# Designing a minibinder for a Sphingomonas YbjN domain-containing protein

The target is a YbjN domain-containing protein from Sphingomonas.

Target sequence: MTAPRDAGYRAMLSKDNVGDPIIKSGAAGVDFSVLFYNCTEHKDCKTVQFYAGFVKKGVTVDTMNKWNAEHRFARVYLDDDKDPRIEMDVDLDSGGMSPGLFKANIATWESLLGEFQKAIDF

Starting binder: NSYDSEEFLKLLLLQIAIDFVAEKIRGEDEEIDEERKEEIIQLMLDIAKEYFDEFGLEFDEDEIREKIIELYFN

Predicted starting complex, target first:
């Protein structure tokens, strides 16, 4: 279940630097984005990525390594500004996604996002 | 004509519409009769159509109604 930002549960629709779509929404009280990758003509995309970033200093590489070792499906790291990031890629190639599988992926993302937020004390 | 990523985007936008309505009715009736179920579905369809129109996506009401039932009521 996606948790929206504020009083509204609305998608924010935008595009990245190369014109591929980005959807911004919220879960577990945290804003996240859905990005589309491996696209042909900005349309037929083979991968989607759930992505969230946090402005939080003092999180260590050891914390990130431990989290990665203990969790599946997503990866975490510190960016160039030493702020934590979490990413979960989902492959769409060769079949599409049933509503049931889609719902399972959303639930997995929401769970991992919430656990990561706790792990970095955000 | 339909791309896998376009179908994923439709599902994502639909889920966001579903979540919007579900939050507005949170804590209301735990047991929903058929008349109330239809009202809820229609609210979800209206919001999903706004999203689909914004992205230039084809909105097949019968198809989307079936997905709402699968994603929220089953």
């Amino acid at each position: 279940m996606t948790a929206p930002r504020d009083a509204g549960y609305r998608a924010m629709l935008s595009k990245d630097n190369v014109g591929d779509p980005i959807i911004k929404s919220g879960a577990a009280g945290v804003d996240f984005s859905v990005l589309f990758y491996n696209c042909t003509e900005h349309k037929d995309c083979k991968t989607v990525q759930f992505y969230a970033g946090f402005v939080k200093k003092g999180v260590t590489v050891d914390t990130m390594n431990k989290w990665n070792a203990e969790h599946r499906f997503a990866r975490v790291y510190l960016d160039d500004d030493k702020d934590p990031r979490i990413e979960m890629d989902v492959d769409l190639d060769s079949g599409g996604m049933s509503p049931g599988l889609f719902k399972a992926n959303i639930a997995t993302w929401e769970s991992l996002l919430g656990e990561f937020q706790k792990a970095i004390d955000f | 004509n339909s791309y896998d990523s376009e179908e994923f985007l439709k599902l994502l936008l639909l889920q966001i519409a579903i979540d919007f309505v579900a939050e507005k009715i949170r804590g209301e009736d735990e047991e929903i009769d058929e008349e109330r179920k239809e009202e809820i579905i229609q609210l979800m369809l209206d919001i999903a159509k706004e999203y689909f129109d914004e992205f230039g996506l084809e909105f097949d009401e019968d198809e989307i109604r079936e997905k709402i039932i699968e994603l929220y009521f089953n």

All structures and binding effects described here are computed, not observed in experiments.

## 1. S5→V

What does S5→V, in the binder's first helix, do?

It brings a large predicted loss against the reference, the best design so far, which remains the starting binder. S5 touches target F36 and hydrogen-bonds to the backbone of target K43 and C45. Valine lacks the hydroxyl, which may explain why the mutant cannot be placed reliably.

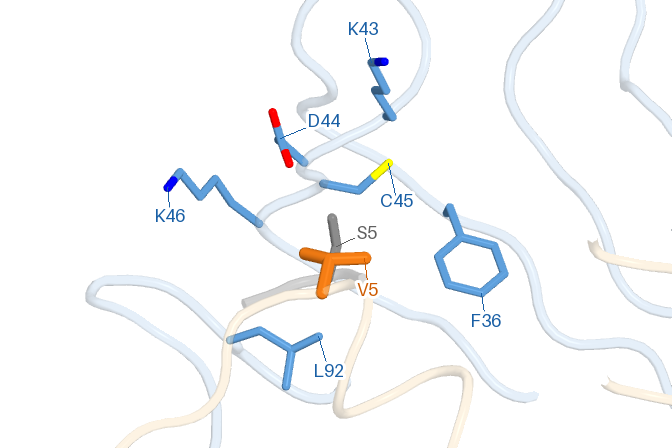
S5→V near target F36, K43 and C45, with the old side chain gray, the new one orange and target residues blue. Each close-up shows one of several predicted models, with close polar atoms joined by dashes; the text counts only contacts that most of the models share.

## 2. L13→V

How does the binder respond to L13→V in helix 1?

The mutant is a poorer predicted binder and is dropped. Binder L13 meets target L13, which the shorter valine apparently cannot reach. Binder I16 and E54 also lose contacts.

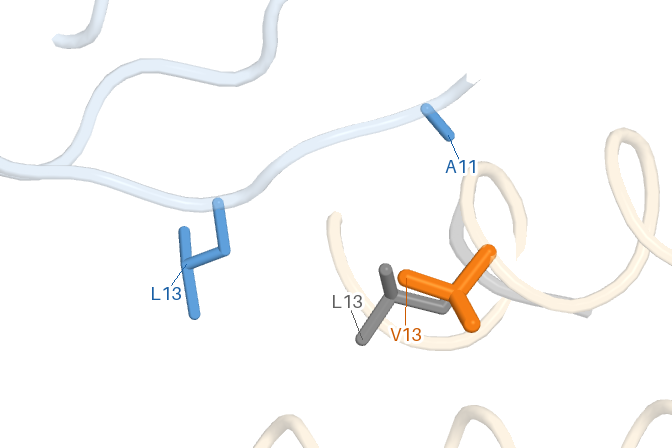
Binder L13→V beside target A11 and L13.

## 3. D19→T

Does D19→T, further along helix 1, matter?

It is predicted to be very harmful, and the reference stands. The mutant finds no dependable binding position, yet D19 has no stable target partner, so the contacts leave this unexplained.

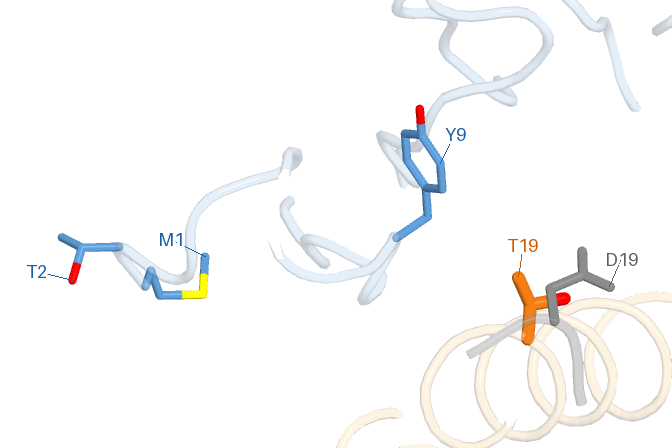
D19→T near target M1, T2 and Y9.

## 4. D4→F/E6→D/I47→V

What comes of D4→F/E6→D/I47→V, spanning helices 1 and 2?

A predicted loss follows, so none is kept. Binder D4 hydrogen-bonds to the backbone of target G95 and G96, whereas F4 meets target F50, I106 and W109 as the binder shifts. Positions 6 and 47 make no lasting contact, but this mutant cannot separate the substitutions.

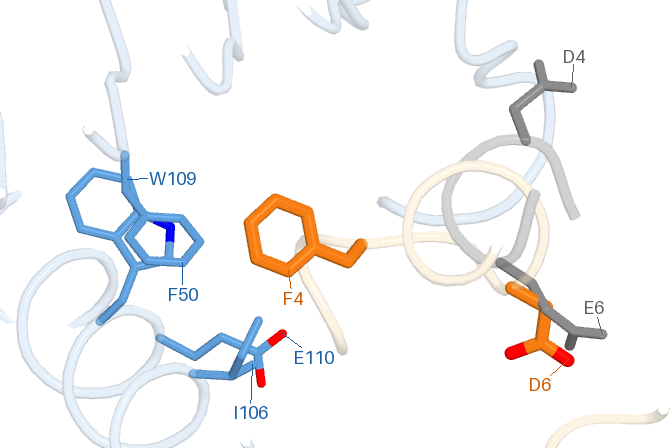
D4→F/E6→D near target F50, I106 and W109, with the old binder overlaid on the new pose.

## 5. L11→F

How does L11→F fare in helix 1?

The mutant is a much poorer predicted binder and is discarded. Binder L11 rests against target P99 and F102. With phenylalanine, no convincing complex emerges, perhaps because the ring is too bulky there.

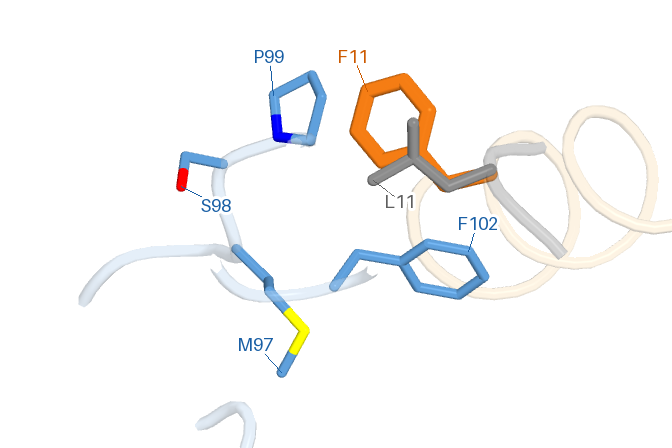
L11→F laid onto the earlier pose, beside target P99 and F102.

## 6. Y3→D/Q15→H/D19→E

What happens with Y3→D/Q15→H/D19→E, in the opening loop and helix 1?

The result is a predicted gain, and this mutant becomes the reference. Binder Q15 touches only target F102, while H15 also reaches I106 and hydrogen-bonds to E110. Histidine's polar ring plausibly suits this border between nonpolar and acidic surface. D3 and E19 have no stable partners here, though no single substitution can take the credit.

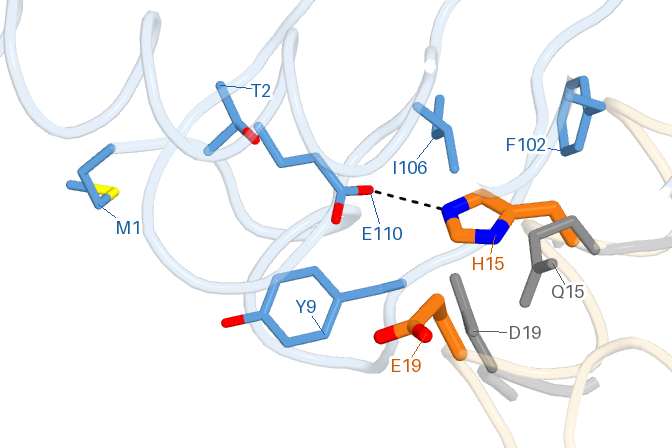
Q15→H/D19→E with target Y9, F102, I106 and E110.

## 7. D4→F/H15→Q/I47→V

Where does D4→F/H15→Q/I47→V, in helices 1 and 2, lead?

It is predicted to be harmful and is not adopted. The binder sits differently: position 4 leaves target G95 and G96 for a patch around W109, and position 15 trades its partners, including target E110, for P21 and F36. Position 47 stays off the interface. Either lost polar attachment could contribute.

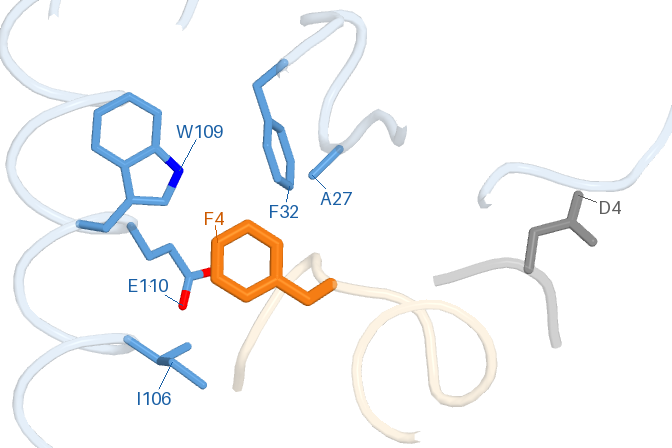
D4→F near target F32, I106 and W109, with the old binder overlaid on the new pose.

## 8. I16→G/Y51→R/L71→Y

What about I16→G/Y51→R/L71→Y, one substitution in each helix?

This is a poorer predicted binder, so the reference holds. Positions 16 and 51 both let go of target A11. Y71 stays against target P99 and K103 but lacks L71's backbone hydrogen bond to K103, and binder H15 loses its bond to target E110. Glycine may also loosen helix 1.

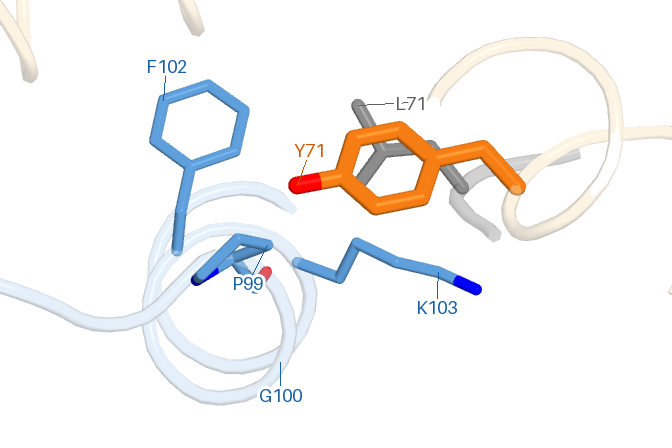
L71→Y beside target P99 and K103.

## 9. S5→Y/I16→G/E54→A

How does S5→Y/I16→G/E54→A, across helices 1 and 2, compare?

It gives a large predicted loss and is set aside. Y5 lies along the target's K43–C45 loop without serine's hydrogen bonds, G16 gives up target A11 and S25, and A54 only grazes target L13. Any of these could contribute.

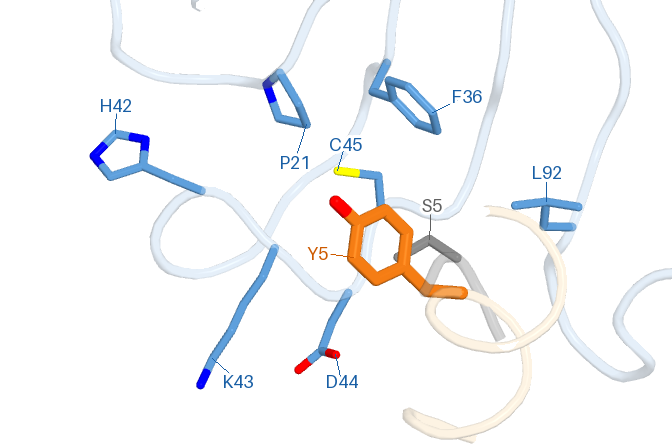
S5→Y with target F36, K43, D44 and C45.

## 10. F8→L

What follows from F8→L in helix 1?

The predicted loss is large, and F8 stays. Its ring sits among target F36, V48, F50, L92, M97 and F102. Leucine probably underfills this hydrophobic pocket, and the mutant has no reliable placement.

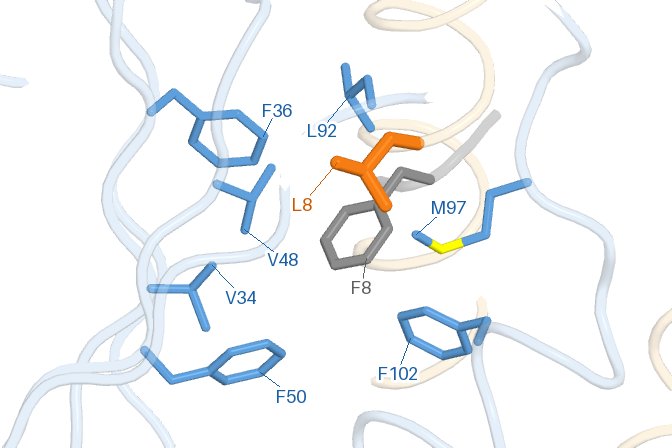
F8→L among target F36, V48, F50, L92, M97 and F102.

## 11. L9→I

Does L9→I, next along the helix, make a difference?

It yields a better predicted binder, which becomes the reference. Both isomers touch target I23 and F36. Elsewhere, binder F8 gains target V34 and binder F20 gains target A3 and P4, while I16 loses contacts. Isoleucine's branching may subtly reseat the helix.

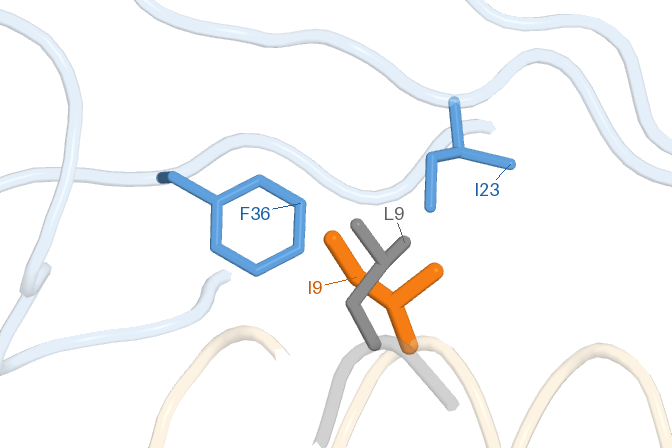
L9→I beside target I23 and F36.

## 12. S2→K

What does S2→K do in the opening loop?

It is predicted to be harmless but no better, so it is not kept. S2 has no stable partner, and K2 merely brushes target D44, probably too lightly for the opposite charges to help.

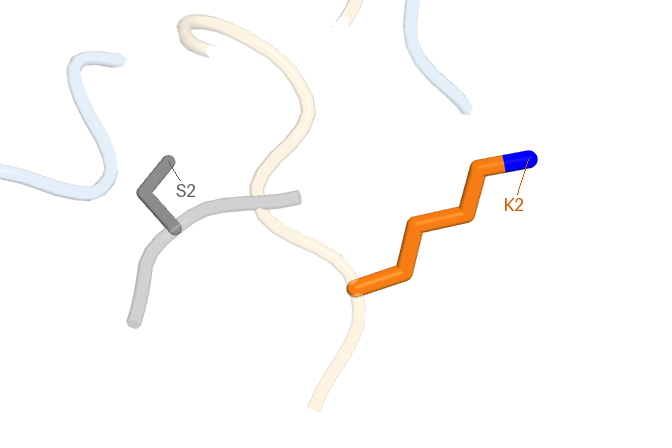
S2→K, with the old binder overlaid on the new pose.

## 13. L11→Y

How does helix 1 take L11→Y?

The substitution is predicted to be very harmful, and leucine remains. Y11 keeps target P99 and F102 and adds S98, but binder F8 and F20 lose contacts. Together with L11→F, this suggests that an aromatic ring fits poorly here.

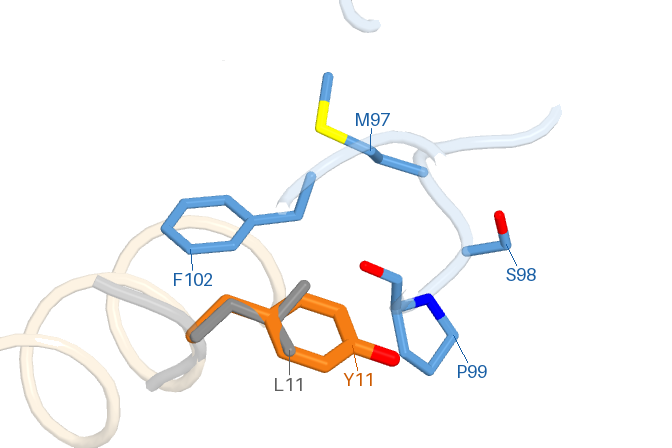
L11→Y near target S98, P99 and F102.

## 14. D4→F

What does D4→F do alone, at the start of helix 1?

It causes a large predicted loss and is rejected. D4's hydrogen bond to the backbone of target G96 disappears, and the binder repositions with F4 against target F32, I106, W109 and their neighbors. Every mutant carrying F4 moves, suggesting that the ring favors a competing hydrophobic patch.

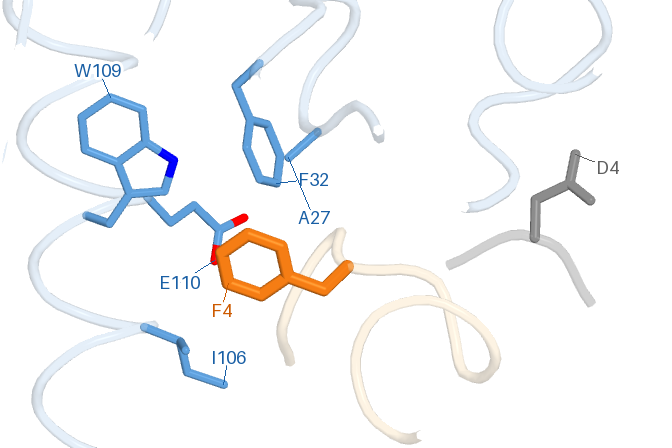
D4→F near target F32, I106 and W109, with the old binder overlaid on the new pose.

## 15. N1→D

Does N1→D, at the binder's tip, change anything?

Predicted binding is about the same, and the reference stays. Neither residue holds on to the target, which probably explains the indifference.

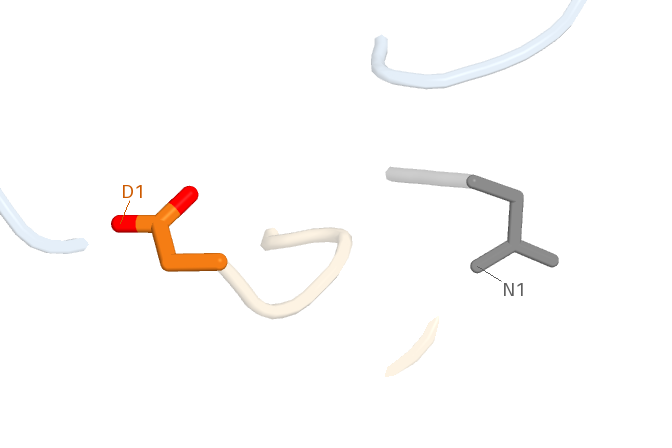
N1→D, with the old binder overlaid on the new pose.

## 16. F20→Q

What is the effect of F20→Q in helix 1?

It is predicted to be helpful and joins the reference. F20 lies against target A3, P4, A7 and Y9. Q20 keeps P4 and Y9 and hydrogen-bonds to Y9's backbone, so an amide seems to suit this loop. Binder Y51 also moves its hydrogen bond from the backbone of target Y9 to that of A11, and binder E19 no longer sits near the like-charged target E110.

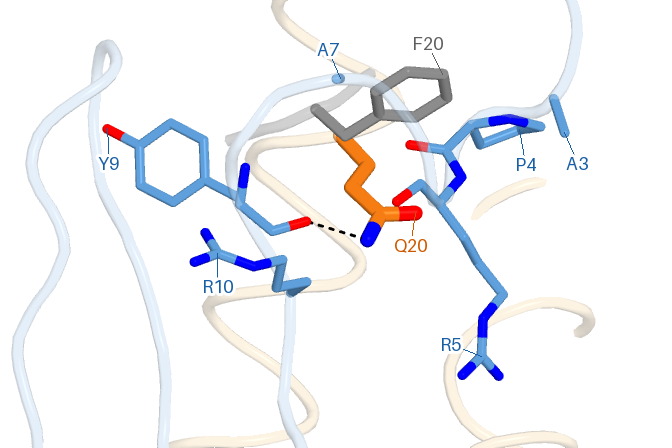
F20→Q with target A3, P4, A7 and Y9.

## 17. D4→N

How does D4→N fare at the start of helix 1?

There is no clear predicted gain or loss, so D4 is retained. N4 still touches target G96, while its hydrogen bond moves from G96's backbone to L92's. A small polar group appears to matter more than charge.

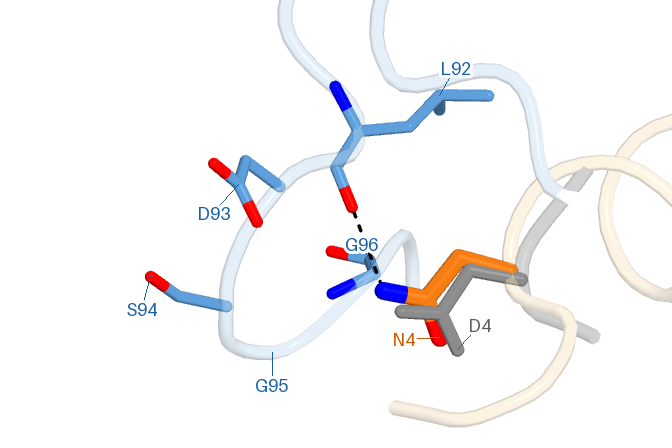
D4→N near target L92, G95 and G96.

## 18. Q20→Y

What results from Q20→Y in helix 1?

The mutant is a poorer predicted binder, and Q20 stays. Tyrosine touches target Y9 but loses both the backbone bond and the contact with target P4. Binder Y51 loses its bond to target A11, and binder E19 again approaches target E110, possibly adding repulsion.

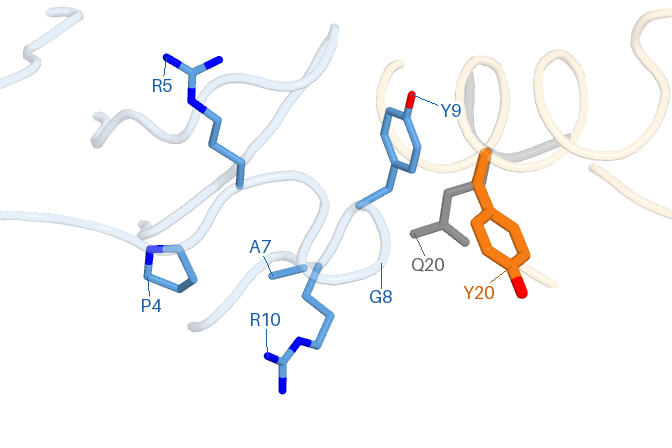
Q20→Y beside target P4, Y9 and R10.

## What this target wants from a binder

The best design is mutant 16, which carries Y3→D/L9→I/Q15→H/D19→E/F20→Q. It is a far better predicted binder than the start, with a confidently modelled interface.

Final binder: NSDDSEEFIKLLLLHIAIEQVAEKIRGEDEEIDEERKEEIIQLMLDIAKEYFDEFGLEFDEDEIREKIIELYFN

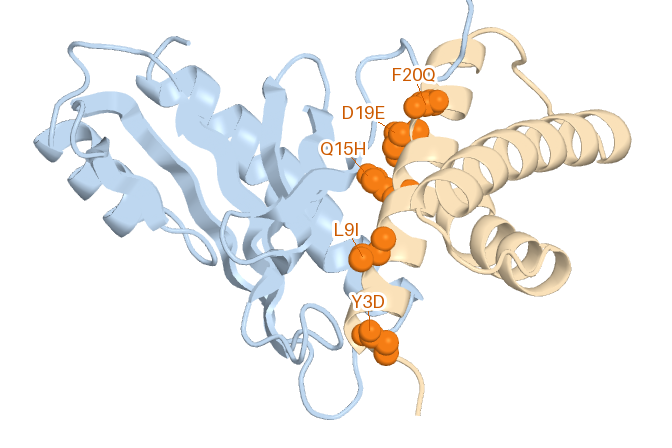
The final complex, with the target pale blue, the binder pale orange and side chains that differ from the start as orange spheres.

The predictions favor a closely fitted hydrophobic face on helix 1. Binder F8 fills the central pocket, flanked by aliphatic I9, L11 and L12, although L12 is never varied. Leucine is also preferred to valine at position 13.

Around that core, they favor polar side chains that form hydrogen bonds: aspartate or asparagine at 4, serine at 5 and glutamine at 20, all reaching the backbone of target loops. H15 bonds to target E110, though its contribution is never isolated. Binder I16, Y51 and F55 add contacts around target A11, and helix 3 leans on target P99 and K103.

The predictions argue against phenylalanine at 4, valine at 5, leucine at 8, aromatic rings at 11 or 20 and, for reasons the contacts do not reveal, threonine at 19.